# Substitutions in a minibinder against a bacterial deaminase-reductase domain protein

The target is a Parcubacteria group protein containing a bacterial bifunctional deaminase-reductase C-terminal domain. Its site consists mainly of helices and neighbouring loops, with aromatic, polar and basic side chains.

Target sequence: MNQKSKLLHKIRYTVYVTTSIDGRIAKNAKSGADWTSKEDWNFFQTSLTKIDAVVVGRNTYQVAKVHLQRRKTIVLTSKVDKPKIKDSTIFFNPEKSDLKKFLQSQKYKKVAILGGPKVYNFFLKNKMLDELFVTIEPYIFTVGIPMFFGDKFEKYKFSLQSIKKLNKNGTILLKYEYENKSD

Starting minibinder, 93 residues: DPEAAAIRGLLAGAFPLLEDPDLRYESFNDLSYVTYRAASRYVARNGDDDDDDDDDDDDPDVREIIRLFAELEARVLERFGGDPEFLANADLV

Predicted complex (target, then binder):
């Protein structure tokens, strides 16, 4: 009998992302989020109080670290071979170590994925994405960083769970759940 | 740096307000948001691009702003973490 299968627990993976109407999450890889609403920030900050750990990419960490110091944070980067721990932050190379096994070994129950597009895509492709919260701010940017980055057409179906108008300016919060497990 | 000093001033000025027993979360939250945006913009412009190794390579003003903001967040959660208005921000059902 396999001891690992007896001790395995499920992690709930939740993506949080804020986007323009035309699907842009940032001006460029190093820009901050100076266009997002107070209501989006309130939702985000409060939601993270219920999360065991957050996962971010290197570029997102650099602009978001002002509010990540109190959180268990895993930074995905190719610049380390082995996990490097600094305070509450772990720099992790998913090409050199198995991220899912690491997260399970920490016994996390809820993990938030905070971006960017390569990190979102990694979790999607590896079937480590259960929930998606999308905040849509009432702008069109015409250019910028897409929400997810892929190299071929793929279709992942989500079921809409809720819609909430966060303010009178037109900020909308959407909750989706991944349907893959239903099939 | 005058921008850094202004941000540190906002952060430092916020702590005494949290000592007011009548302070409501909604009243304080506007200051938190404004402070967050200013700090985030400053850190994004002035932070070290080599972020894989060590935050200690950051500009001293950047490090101090990050430290003060973390302290502010801790105090806000201590004061308001059980507040129904605060908790309702995460309720989507």
């Amino acid at each position: 009998m396999n001891q690992k299968s007896k001790l395995l627990h499920k992690i709930r993976y939740t993506v949080y992302v804020t986007t323009s109407i035309d699907g842009r999450i940032a001006k460029n890889a190093k820009s901050g989020a100076d266009w997002t609403s107070k209501e989006d920030w309130n939702f985000f900050q409060t939601s993270l109080t219920k999360i065991d750990a957050v996962v971010v990419g290197r570029n997102t960490y650099q602009v978001a670290k002002v509010h990540l110091q109190r959180r268990k944070t895993i930074v995905l980067t190719s610049k380390v071979d082995k996990p490097k721990i600094k305070d509450s932050t772990i720099f992790f190379n998913p090409e050199k170590s198995d991220l899912k096994k690491f997260l399970q070994s920490q016994k996390y129950k809820k993990v938030a994925i905070l971006g960017g597009p390569k990190v979102y895509n990694f979790f999607l492709k590896n079937k480590m994405l259960d929930e998606l919260f999308v905040t849509i701010e009432p702008y069109i940017f015409t250019v910028g960083i897409p929400m997810f980055f892929g190299d071929k057409f793929e279709k992942y179906k989500f079921s809409l769970q809720s819609i909430k108008k966060l303010n009178k300016n037109g900020t909308i919060l959407l909750k989706y759940e991944y349907e893959n497990k239903s099939d | 740096d005058p921008e850094a000093a202004a941000i540190r001033g906002l952060l430092a000025g916020a702590f005494p307000l949290l000592e007011d027993p009548d302070l409501r979360y909604e009243s304080f939250n506007d200051l938190s948001y404004v402070t967050y945006r200013a700090a985030s913009r400053y850190v994004a412009r002035n932070g070290d691009d080599d972020d894989d190794d060590d935050d200690d390579d950051d500009d001293p003003d950047v490090r101090e702003i990050i430290r003060l903001f973390a302290e502010l967040e801790a105090r806000v959660l201590e004061r308001f973490g059980g507040d129904p208005e605060f908790l309702a921000n995460a309720d989507l059902v």

Binder helix 2 lies against target K38 and W41, helix 3 against V66 and R70, and helix 4 against T46. An aspartate-rich binder loop faces target lysines and an arginine.

All structures and binding effects here are inferred by computation, not observed. Each design is compared with the parent sequence, the best so far, and substitutions always refer to the binder.

## Y36→F + D48→P

Q: Is the Y36→F + D48→P design better, worse or tied?

A: Worse, by prediction. Without its hydroxyl, binder residue 36 in helix 2 keeps target W41 but leaves H67. The loop proline makes a backbone hydrogen bond to target K65, which loses its contacts with binder D58 and I66. This pairing cannot separate the substitutions' effects.

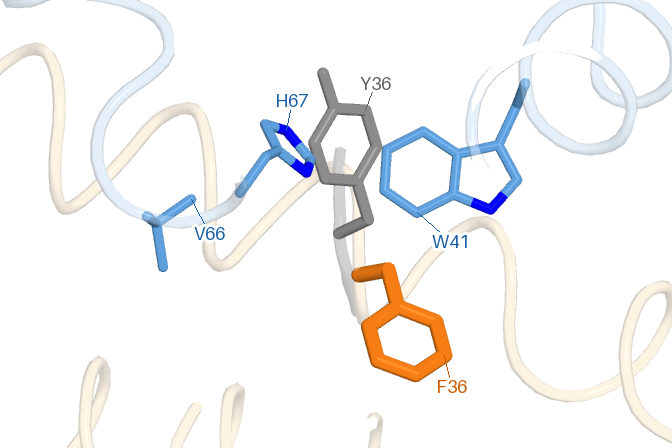
Y36→F beside target W41, V66 and H67, with the old side chain gray, the new one orange and target residues blue. The close-ups each come from a single predicted structure, whose polar contacts are dashed; only those that persist from model to model count as bonds in the text.

## V93→S

Q: Verdict on V93→S?

A: Highly beneficial, as modelled. Neither side chain at the binder's C-terminus touches the target steadily. Elsewhere, binder R37 meets target D34 and binder A90 meets target F43, while binder D51 loses its salt bridge to target R58. These indirect shifts do not readily explain so large a gain. This design becomes the parent sequence.

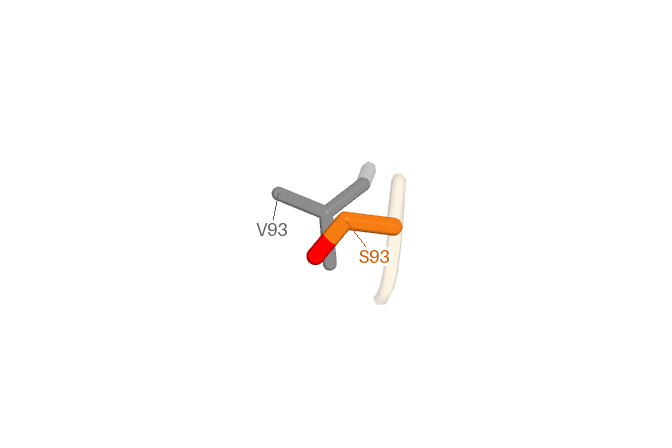
V93→S, with no target residue near enough to draw.

## A44→L

Q: How would you describe the impact of A44→L on binding?

A: Negligible, the prediction says. The longer helix 2 side chain keeps target V63 and also reaches S31, but helix 3 loses some contact with target K65 and H67. Gains and losses may cancel, and the parent sequence stays.

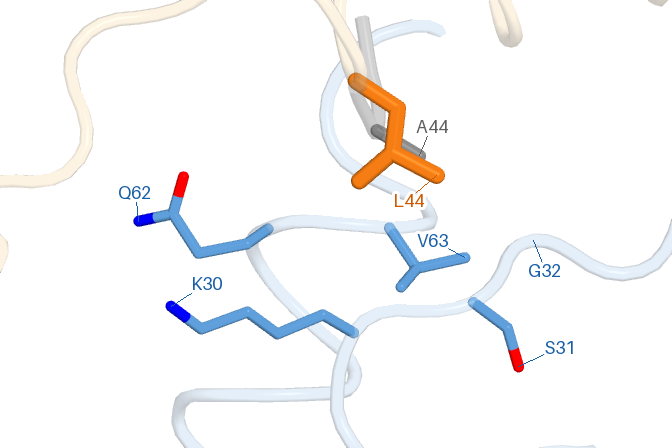
A44→L near target S31, Q62 and V63.

## I66→L + N89→V

Q: Should I expect I66→L + N89→V to boost binding?

A: No, expect a steep decline. The leucine in helix 3 misses target K65. The valine in helix 4 still rests against target N42 and T46, but their respective hydrogen bonds to binder N29 and the F86 backbone disappear. Either substitution could be responsible.

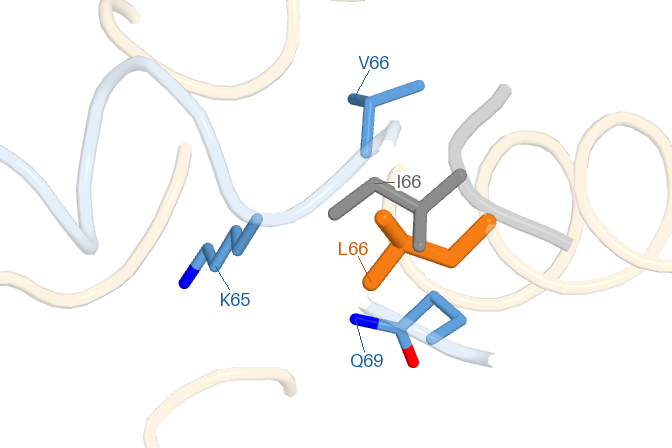
I66→L beside target K65, V66 and Q69.

## Y36→F + F86→Y

Q: Is the Y36→F + F86→Y design a weaker or stronger partner for the target?

A: Weaker, as computed. Binder F36 again gives up target H67. In helix 4, binder Y86 stays against target T46 and T49 but loses the backbone hydrogen bond to T46, perhaps because accommodating the hydroxyl shifts the helix.

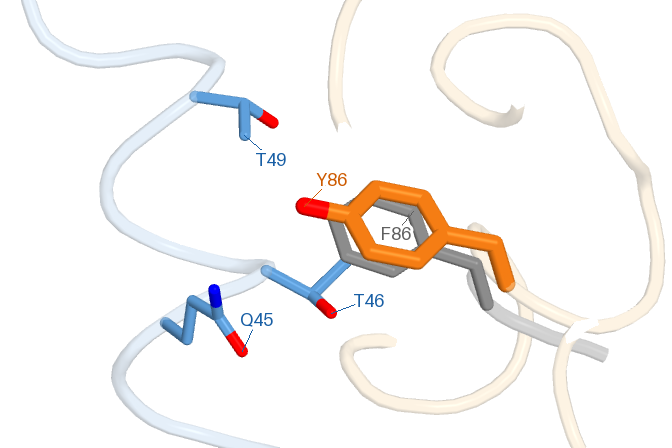
F86→Y near target Q45, T46 and T49.

## Y36→F + G82→D

Q: Consider Y36→F + G82→D. Does it raise, lower or preserve binding?

A: It raises predicted binding. Binder F36 keeps only target W41, and binder loop position 82 has no stable target contact before or after. Binder R37 moves its hydrogen bonding from target D34 to T36, taking over from binder Y33, and settles against target W41.

Aspartate might steady the loop, being less flexible than glycine, but neither substitution is tested alone. Both join V93→S in the parent sequence.

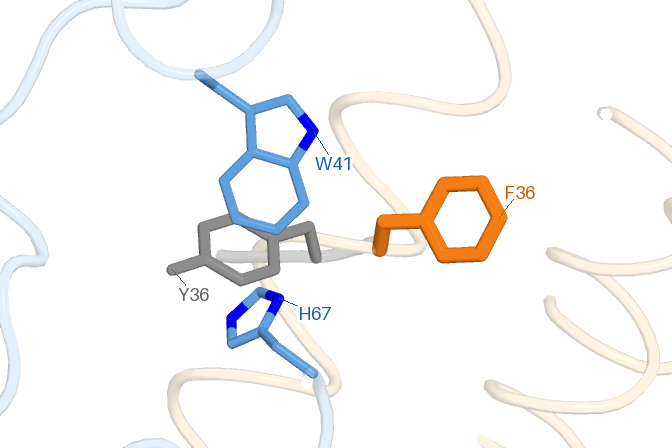
Y36→F beside target W41 and H67.

## N89→V

Q: Which tag fits N89→V: better, worse or tie?

A: Much worse, by prediction. In this parent sequence, binder N89 hydrogen-bonds to target T46. Valine preserves the packing but has no side-chain donor or acceptor. The bonds from binder N29 to target N42 and from binder F86 to target T46 also vanish, suggesting that the asparagine supports a wider polar network.

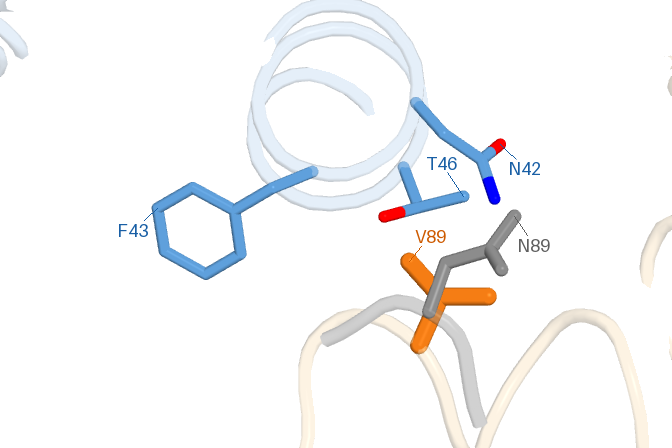
N89→V among target N42, F43 and T46.

## F86→Y

Q: Verdict on F86→Y alone?

A: Strongly detrimental, as modelled. The ring still lies against target T46 and T49, yet the backbone hydrogen bond to T46 is again missing. The extra hydroxyl may prevent helix 4 from seating as before.

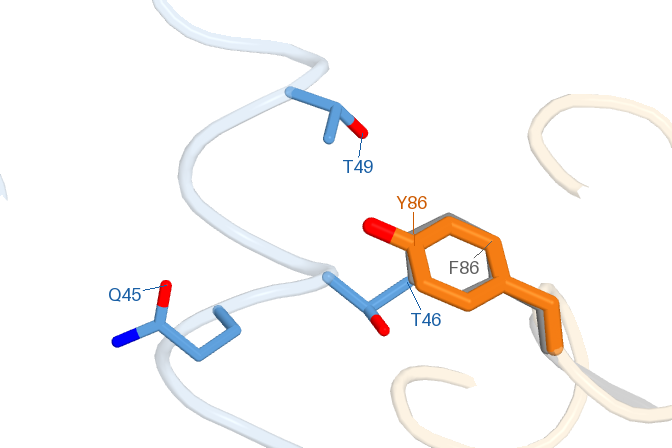
F86→Y beside target Q45, T46 and T49.

## D56→T + N89→L

Q: How would you describe the impact of D56→T + N89→L?

A: Very negative, the prediction says. Neutral threonine forfeits the loop's salt bridge from binder position 56 to target K86. Leucine, like valine, cannot hydrogen-bond through its side chain to target T46, which also loses its bond to binder F86. This fits a polar requirement at binder position 89, though the lost charge may contribute.

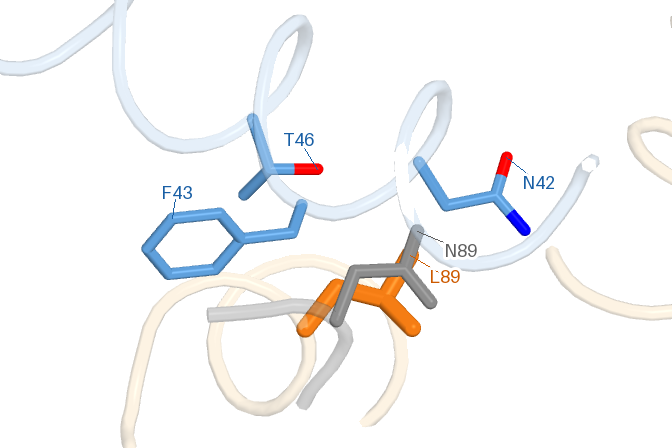
N89→L among target N42, F43 and T46.

## D52→S

Q: Should I expect D52→S to boost binding?

A: No, expect little change. Binder D52 only grazes target R58 and K79. Serine sits against K79 and makes a backbone hydrogen bond to target K84, so this loop charge seems dispensable. The parent sequence is retained.

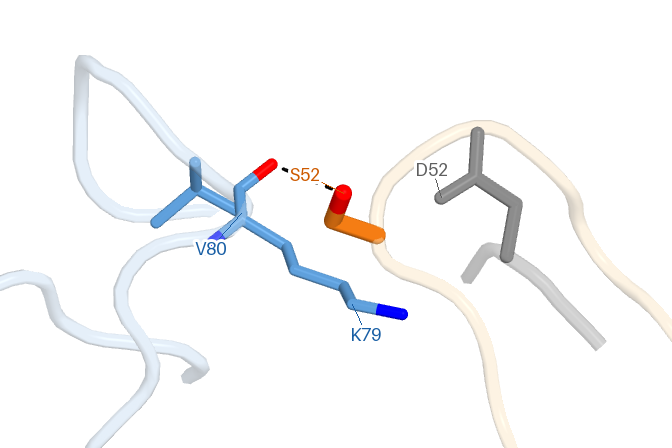
D52→S near target K79 and V80, with the old binder overlaid on the new pose.

## N29→V

Q: Does N29→V make a weaker or stronger partner?

A: Weaker, as computed. Binder N29 in helix 2 hydrogen-bonds to target N42, whereas valine leans on target K38. Binder Y25 bonds to N42 instead, but apparently does not make up for the missing amide and reduced packing around target W41.

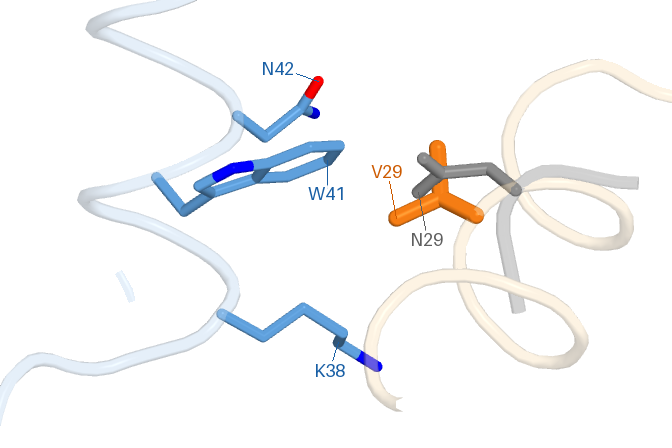
N29→V near target K38, W41 and N42.

## D48→P

Q: Consider D48→P alone. Does it raise, lower or preserve binding?

A: It sharply lowers predicted binding. Aspartate merely brushes target Q62 and K65, while proline makes backbone hydrogen bonds to both. However, binder D58 loses its salt bridge to K65, and helix 2 loses some packing against target D34 and W41. Proline's rigidity may reshape the loop at its neighbours' expense.

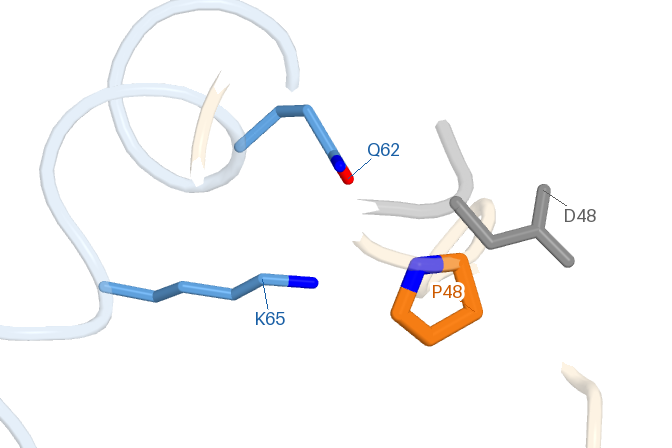
D48→P beside target Q62 and K65.

## I66→L

Q: Is I66→L alone better, worse or a tie?

A: Far worse, by prediction. Leucine keeps target V66 and Q69 and adds a backbone hydrogen bond to Q69, but leaves K65. Binder S40 and F69 also slip off target W41. Moving the side-chain branch outward may disturb how helix 3 fits.

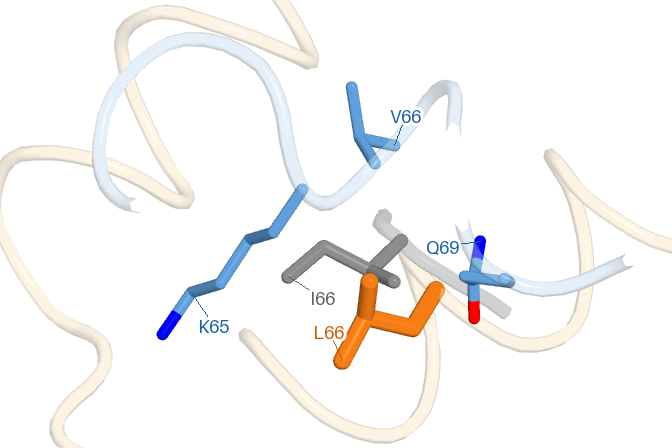
I66→L near target K65, V66 and Q69.

## R37→M + D52→Q

Q: Verdict on R37→M + D52→Q?

A: Detrimental, as modelled. Methionine touches target D34 but lacks arginine's hydrogen bonds to target T36 and its contact with W41. Binder residue 52 stays peripheral. Losing arginine is the likelier cause, although neither substitution is isolated.

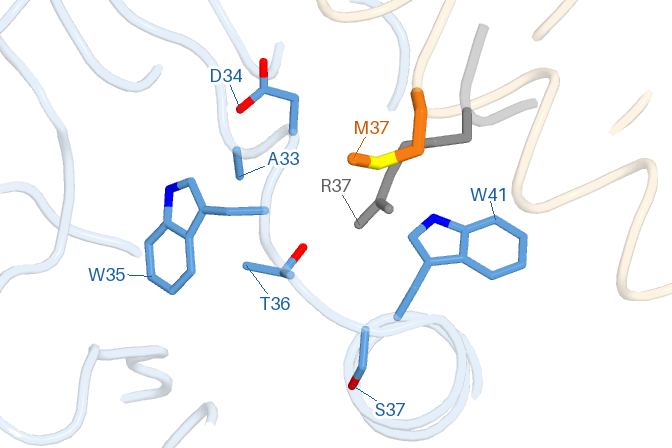
R37→M near target D34, T36 and W41.

## Y33→E + A44→M

Q: How would you describe the impact of Y33→E + A44→M?

A: Severely negative, the prediction says. In the parent sequence, binder Y33 lies against target K38 and W41, and binder A44 against target V63. The new design cannot be placed reliably, so its contacts are unknown. Since position 44 tolerates leucine, the lost aromatic ring is a plausible but unproven cause.

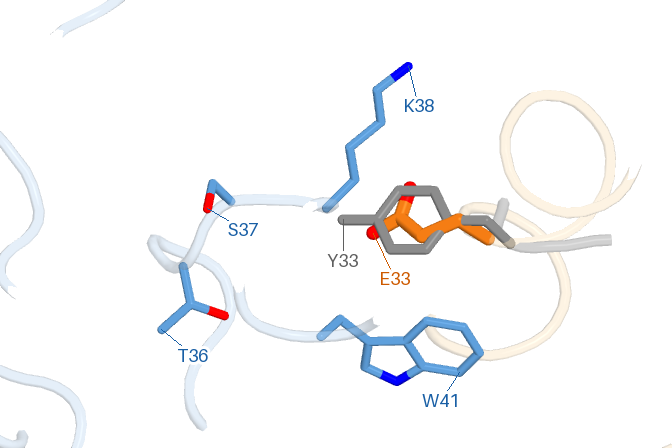
Y33→E with target T36, S37, K38 and W41.

## I66→V

Q: Should I expect I66→V to boost binding?

A: No, expect a decline. The shorter side chain keeps target V66 and Q69 but misses K65. Valine shares isoleucine's branching near the backbone, which may explain why it costs less than leucine. The K65 contact also disappears in the tied designs, so its loss is an incomplete explanation.

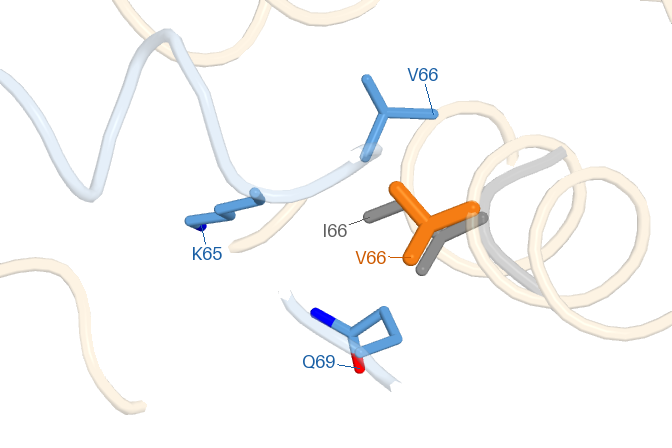
Binder I66→V beside target K65, V66 and Q69.

## The design with Y36→F + G82→D + V93→S

The best design carries these substitutions and is predicted to bind far better than the start, with a confidently modelled interface.

Final sequence: DPEAAAIRGLLAGAFPLLEDPDLRYESFNDLSYVTFRAASRYVARNGDDDDDDDDDDDDPDVREIIRLFAELEARVLERFGDDPEFLANADLS

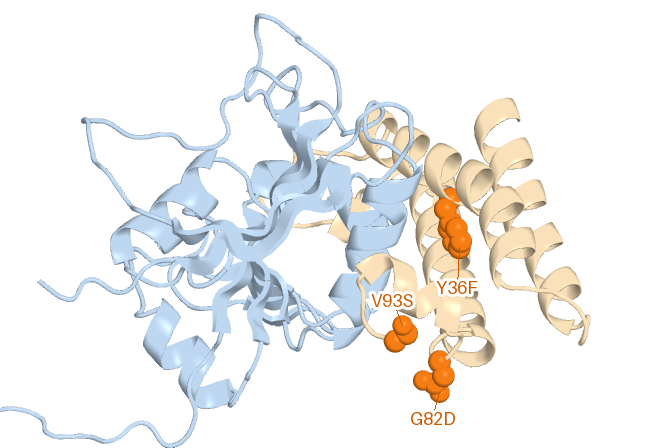
The final complex, with the target pale blue, the binder pale orange and side chains that differ from the start as orange spheres.

## What this target wants

Around target N42 and T46, the predictions favor hydrogen-bonding amides at binder positions 29 and 89, and phenylalanine at 86. Around target W41, they favor binder aromatics at 33 and 36 and an arginine at 37 that reaches target T36, though that evidence comes from paired substitutions.

Against target K65, V66 and Q69, isoleucine is the favored shape at binder position 66. The best model also pairs binder D54 and D56 with target K86, and binder D58 with target K65. Away from the interface, it carries polar D82 and S93.

The predictions tolerate binder L44 or S52. They argue against aliphatic replacements at 29 or 89, tyrosine at 86, proline at 48, and leucine or valine at 66, even when these bring new contacts.